Interviewer: An arginine on this target, a transcriptional repressor from Alphaproteobacteria, meets both chains of the starting antibody Fv. Numbering runs sequentially along each chain, not by an antibody scheme.

The target is: MRDGLTRNETEVLALLRAADGPMSAYQLLSQMQHGPGAVAPPTVYRALKGLEDAGLVRKIETLRAWAAVKTDASGVVVICDDCGTVRTVTAPNLFETLHQSLEAEGFTEARQTIEVHGSCSDCTAGHRA

The starting design is: VH: QVQLQESGPGLVKPSQTLSLTCSFSGFSLRSPFHAVGWIRQPSGKGLEWLAHISGRGKTDYNPSLKSRLTISKDTSKNQVSLKITSVTAADTAVYFCAHRLKYNYDFQYWGQGTLVTVSS VL: DIQMTQSTSSLSASVGDRVTITCRASQSNSAEVNWYQQKPGKAVKLLIYYTSVLQSGVPSRFSGSGSGTDYTLTISSLQQEDFATYFCQQYYNNRFTFGQGTKLEIK

Backbone model:
Amino acid sequence: MRDGLTRNETEVLALLRAADGPMSAYQLLSQMQHGPGAVAPPTVYRALKGLEDAGLVRKIETLRAWAAVKTDASGVVVICDDCGTVRTVTAPNLFETLHQSLEAEGFTEARQTIEVHGSCSDCTAGHRA
Amino acid sequence: QVQLQESGPGLVKPSQTLSLTCSFSGFSLRSPFHAVGWIRQPSGKGLEWLAHISGRGKTDYNPSLKSRLTISKDTSKNQVSLKITSVTAADTAVYFCAHRLKYNYDFQYWGQGTLVTVSS
Amino acid sequence: DIQMTQSTSSLSASVGDRVTITCRASQSNSAEVNWYQQKPGKAVKLLIYYTSVLQSGVPSRFSGSGSGTDYTLTISSLQQEDFATYFCQQYYNNRFTFGQGTKLEIK
Repeated sequence: MRDGLTRNETEVLALLRAADGPMSAYQLLSQMQHGPGAVAPPTVYRALKGLEDAGLVRKIETLRAWAAVKTDASGVVVICDDCGTVRTVTAPNLFETLHQSLEAEGFTEARQTIEVHGSCSDCTAGHRA
Repeated sequence: QVQLQESGPGLVKPSQTLSLTCSFSGFSLRSPFHAVGWIRQPSGKGLEWLAHISGRGKTDYNPSLKSRLTISKDTSKNQVSLKITSVTAADTAVYFCAHRLKYNYDFQYWGQGTLVTVSS
Repeated sequence: DIQMTQSTSSLSASVGDRVTITCRASQSNSAEVNWYQQKPGKAVKLLIYYTSVLQSGVPSRFSGSGSGTDYTLTISSLQQEDFATYFCQQYYNNRFTFGQGTKLEIK
């Protein structure tokens, strides 16, 4: 297990931890600018892959964006298509049940990713009461 | 399964207004994460970006054509429209609509295109 | 104000060849270059984004590279279905700019 992060990985992780939502590689690059040797998009993407492999960030596939993993890597990502809010809902029984079902079918999983697009309560009904 | 389909008049007379509609499925412009753009291609030539509109309604236009372009959306119908005023033969092209994620600047999914000919 | 130049408008190759298509940006900037495939009567297909990242579903024989002003798309072993026109594209200063295209033809 690698103990040290590269300089770029450290900067990317810090930006993601400070952000109030997931960020694309373009948004990260924009904030990592400036000085000699400006960072190219492949370098940011490489840092994101390293952080993802270390379990420190999560890719949100349907948004092509990344978020820092807080204390729970086993969450369902829920995405409001009305206001754009993205959050993680803890569902450990769901992930464990799925894992056991796949093993019973003889499938060896490498990774589980569950993203749900919908509408949050504030966007569906919160203003009618 | 993102899909986009262009529709247009086929033939438009010079000086008239060209109106195009993009109908799409597999995403919604109710969401702030998506944008739809228009790109055109004259016969045997390269691609030219025209405009895009995001789910929040932000529009951007190719500056060389901006005075003649208007992009709009109808979120409930999953449609985006483009108007080009005062058309000439130079506006003869295949017109594509395409999807992108708002903070990414590649066009992920394209329609098949619709040919518009400007001729008297 | 950025121009994307694909200096080769047409390139002939045979199935199995390694093919390299080039694209030059008129300025060195930190913006990414994307690559697209166009076949007549078909929707344009995104191949490569962020200069070197394969779009989902694109075969691994495609690869992209480059920095500064010079960018390339490589097909490591050309297949029959790869005969098409290829475009590079960059977004910079609120503009999307495409190269003129390189048509890859069967020899």

What surrounds that arginine?

Designer: Every structure and binding effect here is computed, and none is measured. The arginine, target R64, forms a salt bridge with VH D106 and a hydrogen bond with VL Q55, while VH L101, VH Q108 and VL Y49 lie against it. Elsewhere, VH F33 covers target L63, I79 and G84, and the VL loops meet target Y26, P41 and Y45.

Interviewer: How does VH D106L with VL S30L/Y49N fare?

Designer: It ranks far worse, with no reliable placement on the target. At the start, VL S30 only grazes the surface near target L29, whereas VH D106 and VL Y49 both hold target R64. Removing a countercharge and an aromatic neighbour from that arginine is a plausible cause.

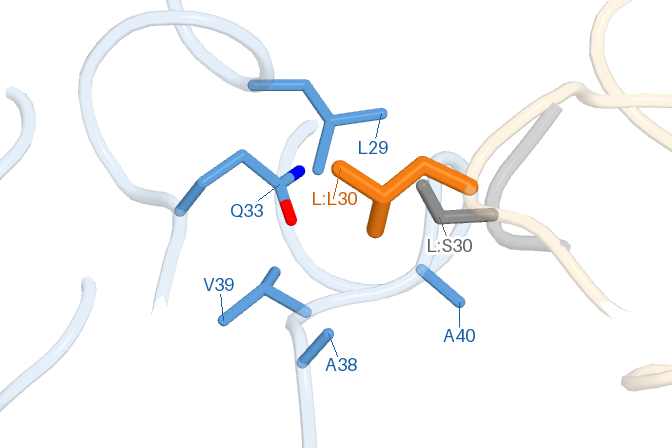
VL S30L is overlaid on the earlier pose, with the old side chain gray, the new one orange and target residues, including L29, Q33 and V39, blue. Here and below, any dashes link polar atoms that lie close in one sampled model; a bond that most other predictions lack is treated as absent in the text.

Interviewer: What about VH R56W with VL Y49D?

Designer: That design ranks worse. The tryptophan rests on target C83, which the old arginine hardly reached, and VL D49 trades ring packing for a salt bridge to target R64. VH Y103 also shifts its packing away from target Q27. A second acid beside R64 may be a poor substitute for the ring, though either mutation could be responsible.

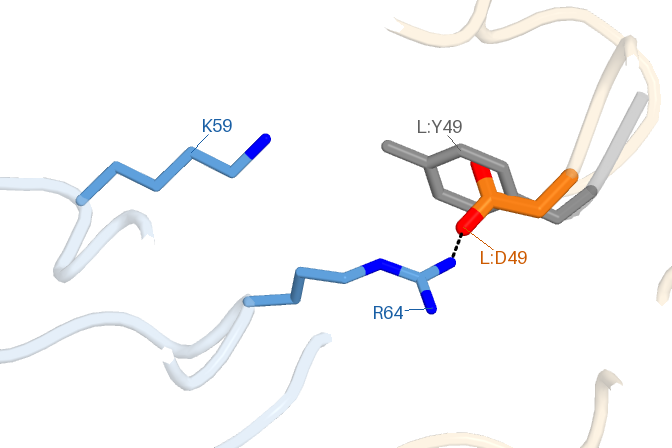
VL Y49D is shown with target K59 and R64.

Interviewer: And VH R30K with VL N29T/V53Q?

Designer: This ranks better and becomes the baseline. VH position 30 loses its salt bridge to target D82, VL position 29 still has no consistent partner, and VL Q53 lies against target Y45 as the valine did. The benefit may be indirect: VH N104 now meets target R64, and VL Y50 gains packing and a hydrogen bond to the backbone at target P41.

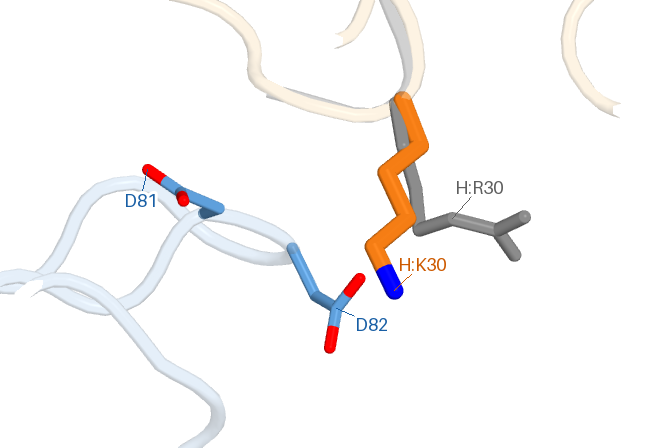
VH R30K appears beside target D81 and D82.

Interviewer: From there, what does VL Y49L/Q53W do?

Designer: The ranking is far worse, and the complex cannot be modelled with confidence. The old residues lay against target R64 and Y45, respectively. Leucine lacks a flat face for the arginine, and tryptophan may crowd the tyrosine, but both explanations are inferences.

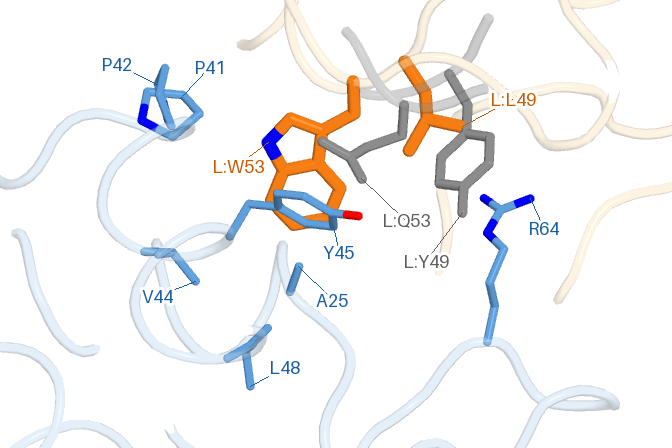
VL Y49L/Q53W is drawn with target residues including P41, Y45 and R64.

Interviewer: Suppose the mutations are VH Y103N and VL E32Y.

Designer: The design ranks better, so both join the baseline. VH N103 keeps the packing on target Q27 and the backbone hydrogen bond to target S24, so neither requires a ring. VL E32 lay against target P41 alone, while tyrosine also reaches A25, Y26 and L29. An aromatic seems suited to that largely nonpolar patch, but the pairing leaves the credit unassigned.

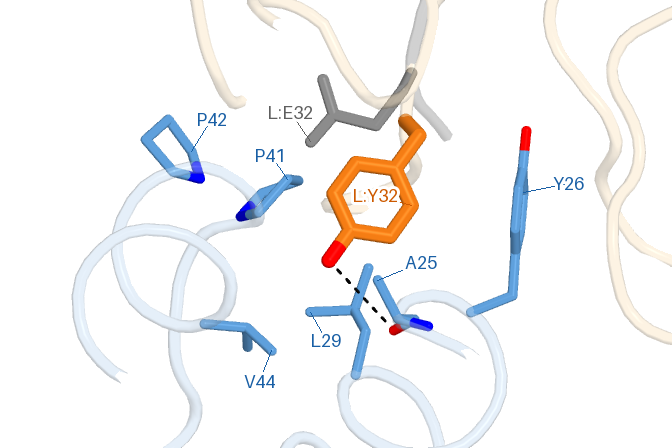
VL E32Y sits among target A25, Y26, L29 and P41.

Interviewer: What comes of VH L101F with VL Y49R?

Designer: It ranks far worse and yields no dependable structure. VH L101 rested on target L63, where phenylalanine may be too bulky. The VL mutation replaces the ring beside target R64 with another positive charge, which could repel it.

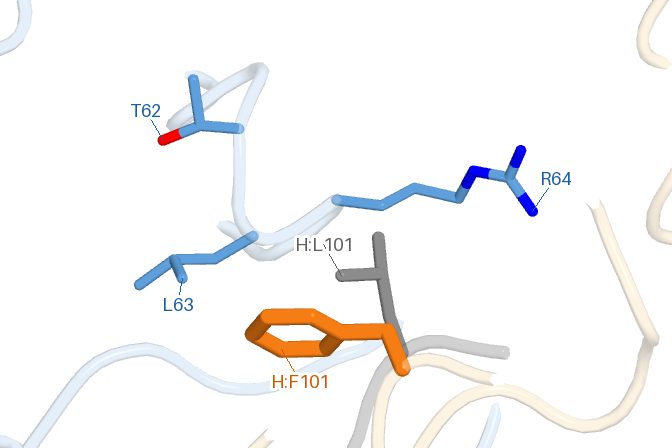
VH L101F is superimposed on the earlier pose beside target T62, L63 and R64.

Interviewer: How about VH K30R with VL S30D?

Designer: The ranking is essentially unchanged, and the baseline stays. Arginine restores the salt bridge to target D82, which the lysine only skimmed, while VL position 30 remains at the fringe as either serine or aspartate. A salt bridge may add little if water competes for both charges.

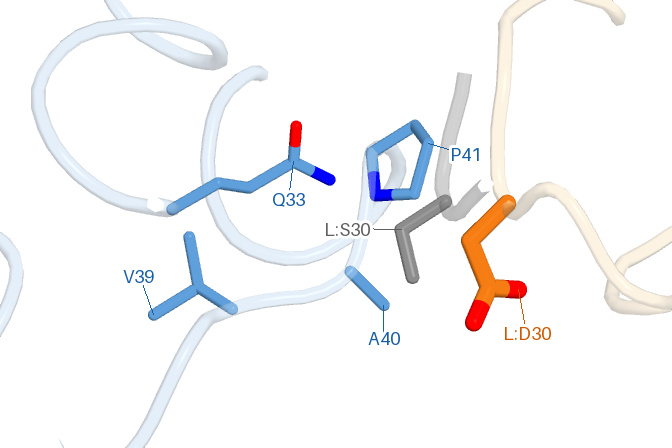
VL S30D is shown near target Q33, V39 and P41.

Interviewer: And VH F33S/L101T?

Designer: That one ranks far worse. Phenylalanine covered target L63, I79 and G84, and leucine also pressed against L63. Serine and threonine only brush L63, with threonine skimming T62 too. These small polar side chains probably leave the hydrophobic patch poorly covered, although their separate costs are unknown.

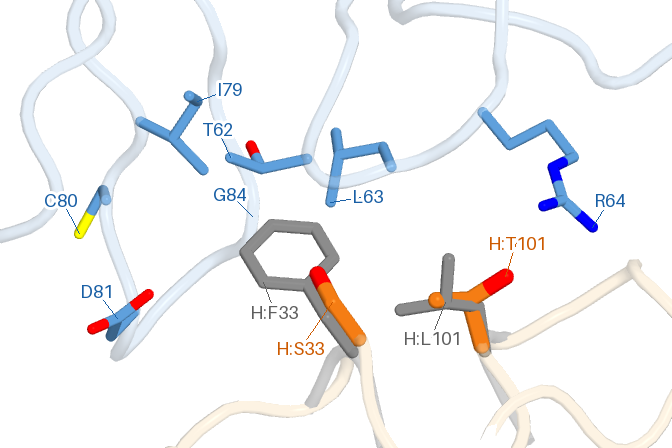
VH F33S/L101T appears with target residues including L63, I79 and G84.

Interviewer: Where does VH R56K/N104R land?

Designer: Far worse than the baseline, with its placement uncertain. In the baseline, VH R56 hydrogen bonds to the backbone of target C83, and VH N104 does so to the backbone of target R64 while nestling against that residue. Both bonds are at risk, and a long cation beside R64 could add crowding and repulsion.

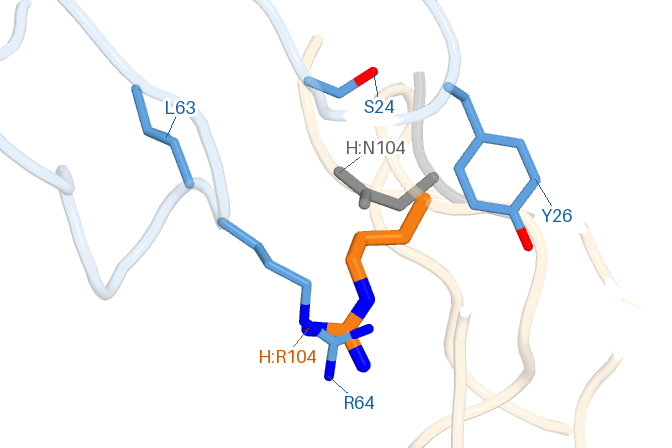
VH N104R is laid onto the earlier pose near target Y26, L63 and R64.

Interviewer: What happens with VL Y32E/Q53V, which restores two starting residues?

Designer: It ranks about level, so the baseline keeps VL Y32 and Q53. Glutamate still reaches target Y26, L29 and P41, and valine retains the packing on target Y45 without glutamine's hydrogen bond. Both positions seem tolerant. That hints that VH Y103N mattered in the earlier gain, though no design isolates it.

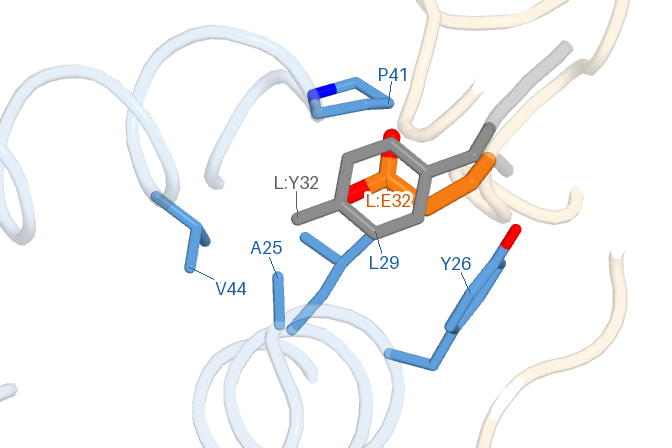
VL Y32E is drawn against target A25, Y26, L29 and P41.

Interviewer: What about VH D106R with VL Y32R/Y49W?

Designer: This design ranks far worse, and no trustworthy complex emerges. The acid that paired with target R64 becomes a like charge, the ring beside R64 grows, and another arginine replaces the tyrosine on target Y26 and L29. Charge reversal is a natural suspect, but all three could contribute.

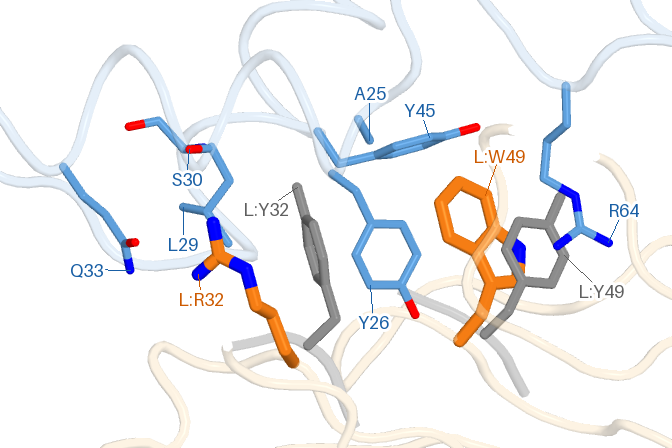
VL Y32R/Y49W is overlaid on the earlier pose with target Y26, L29, Y45 and R64.

Interviewer: And VH D106Y with VL Q53F?

Designer: It also ranks far worse. VH Y106 hydrogen bonds to target R64, but the salt bridge is gone, as is the packing of VH N104 on that arginine. VL F53 stays against target Y45 without the hydrogen bond. The likeliest reading is that a neutral partner cannot replace the countercharge to R64, though phenylalanine may share the blame.

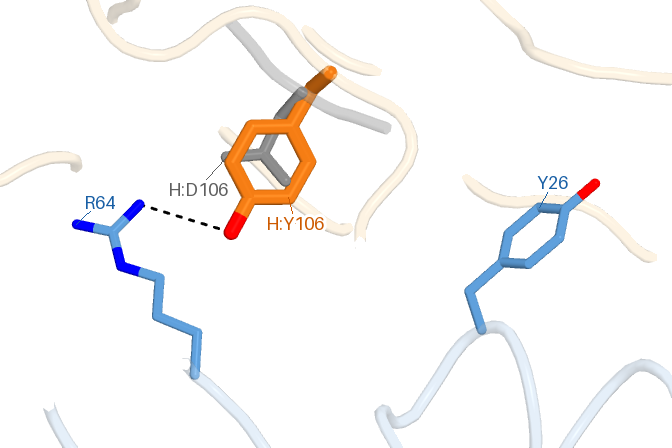
VH D106Y is shown with target Y26 and R64.

Interviewer: How does VH N104K with VL Q53M compare?

Designer: Its ranking is far worse, and there is no credible pose to inspect. Asparagine's bond to the target R64 backbone is jeopardised, and methionine gives up glutamine's polar group at target Y45. Since valine seems acceptable at VL position 53, suspicion falls more on the added positive charge near R64.

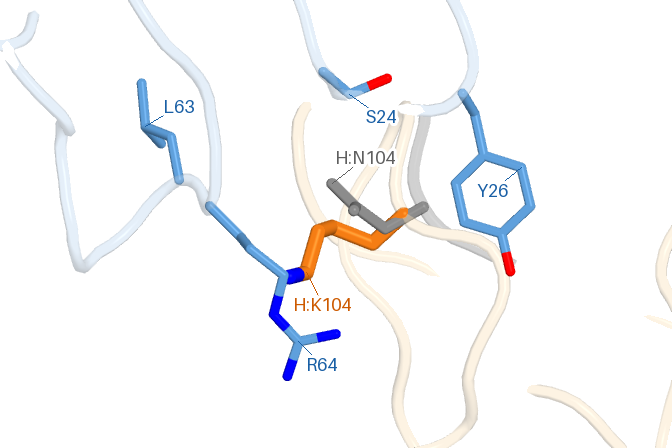
VH N104K is placed on the earlier pose beside target S24, Y26, L63 and R64.

Interviewer: What does VH P32R with VL Y50S/Q53I give?

Designer: Roughly a tie, so none is kept. Where proline rested on target D81, VH R32 hydrogen bonds to the backbones of D81 and C83, but VH R56 loses its own bond to C83. VL S50 gives up target A25, Y26 and R64 while gaining a hydrogen bond to Y45, and VL I53 keeps only the packing there. Gains and losses may cancel.

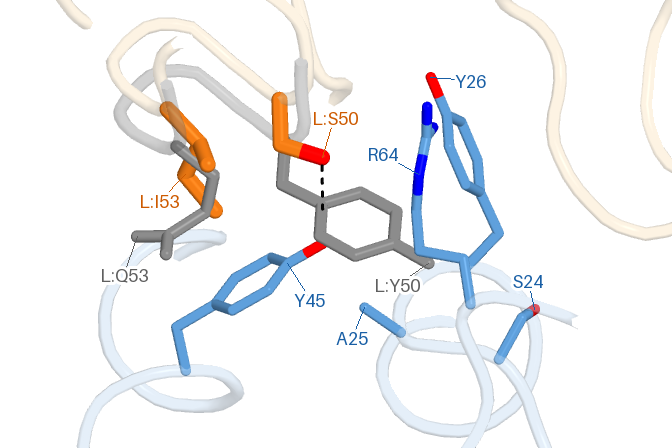
VL Y50S/Q53I appears with target A25, Y26, Y45 and R64.

Interviewer: And VL Y50G/T51V?

Designer: It ranks better, and both mutations enter the baseline. Glycine surrenders the tyrosine's broad contacts, but valine settles on target P41 and P42, where threonine scarcely reached P41. VL Y49 gains target Y45, VL Y91 gains target Y26, and VH K30 forms a salt bridge with target D82. A nonpolar valine plausibly suits the proline rings, and glycine may let its neighbours move closer.

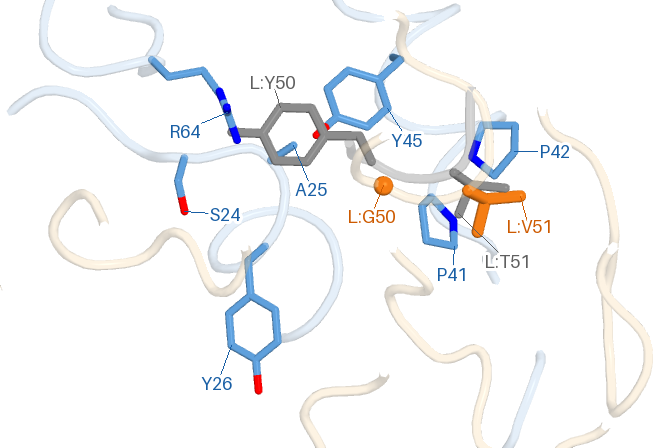
VL Y50G/T51V is drawn with target residues including Y26, P41, P42 and Y45.

Interviewer: What follows from VH P32Y with VL G50F?

Designer: The ranking hardly moves, and the baseline stands. VH Y32 exchanges proline's packing on target D81 for a backbone hydrogen bond and reaches C83 and G84. VL F50 spreads over target Y26, P41, Y45 and their neighbours, far beyond glycine's reach. Those gains may be offset, since the VH K30 salt bridge, the VH R56 hydrogen bond and the VL Y49 contact with target Y45 all disappear.

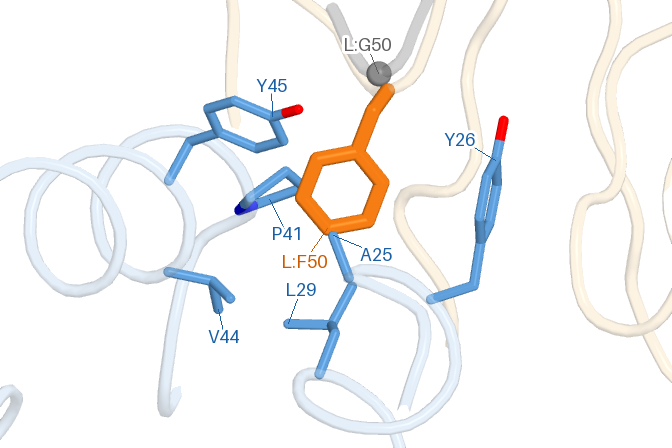
VL G50F sits among target Y26, L29, P41 and Y45.

Interviewer: How about VL Y49F/S52P?

Designer: That ranks worse. Phenylalanine stays against target R64 but loses Y45. Proline settles on target P42, which serine only grazed, yet VL V51 comes off both target prolines and VL Y91 leaves target Y26. The missing hydroxyl or a loop reshaped by proline could explain it.

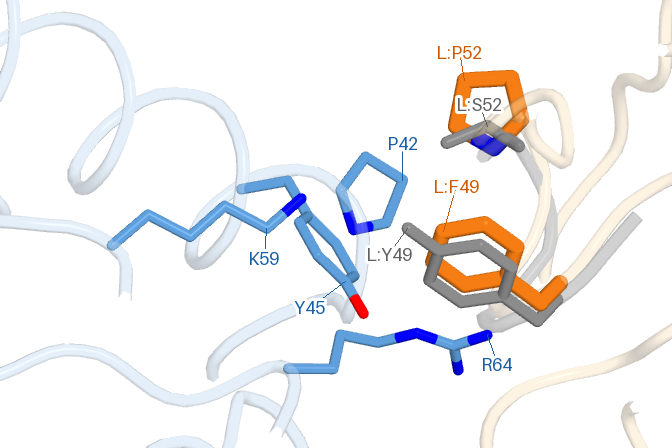
VL Y49F/S52P is shown with target P42, Y45, K59 and R64.

Interviewer: Which design ranks best overall?

Designer: The one carrying VH R30K/Y103N and VL N29T/E32Y/Y50G/T51V/V53Q. It ranks far better than the start, and its interface is predicted with confidence.

Its sequence is: VH: QVQLQESGPGLVKPSQTLSLTCSFSGFSLKSPFHAVGWIRQPSGKGLEWLAHISGRGKTDYNPSLKSRLTISKDTSKNQVSLKITSVTAADTAVYFCAHRLKNNYDFQYWGQGTLVTVSS VL: DIQMTQSTSSLSASVGDRVTITCRASQSTSAYVNWYQQKPGKAVKLLIYGVSQLQSGVPSRFSGSGSGTDYTLTISSLQQEDFATYFCQQYYNNRFTFGQGTKLEIK

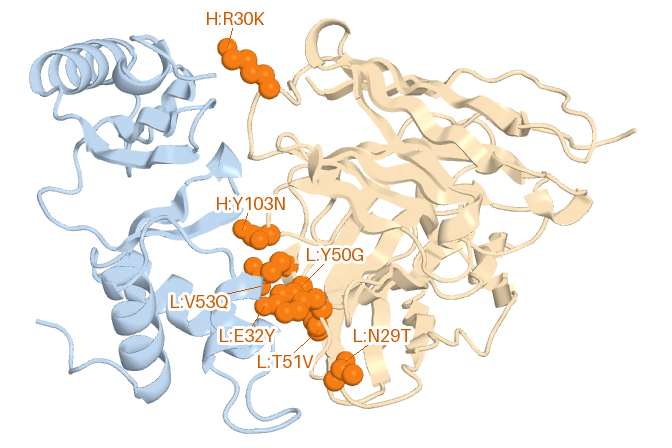
The whole final complex has the target in pale blue and the binder in pale orange, with side chains that differ from the start as orange spheres.

Interviewer: So what does this target want from a binder?

Designer: The predictions favor surrounding target R64 with an acid at VH 106, a small neutral amide at VH 104 and tyrosine at VL 49. Every design altering one of these ranks worse or far worse, though always alongside other mutations. They also favor hydrophobic cover on target L63 and I79, from VH F33 and, at L63, VH L101.

On the target's Y26, P41, P42 and Y45 surface, the preferred combination is glycine at VL 50 with valine at VL 51. VL 32 appears to accept tyrosine or glutamate, VL 53 glutamine, valine or isoleucine, and asparagine suffices at VH 103. Extra contacts around target D81 to G84 bring no clear benefit. What the predictions argue against is adding positive charge beside R64, removing its acidic partner or neighbouring tyrosine, and putting small polar side chains over L63.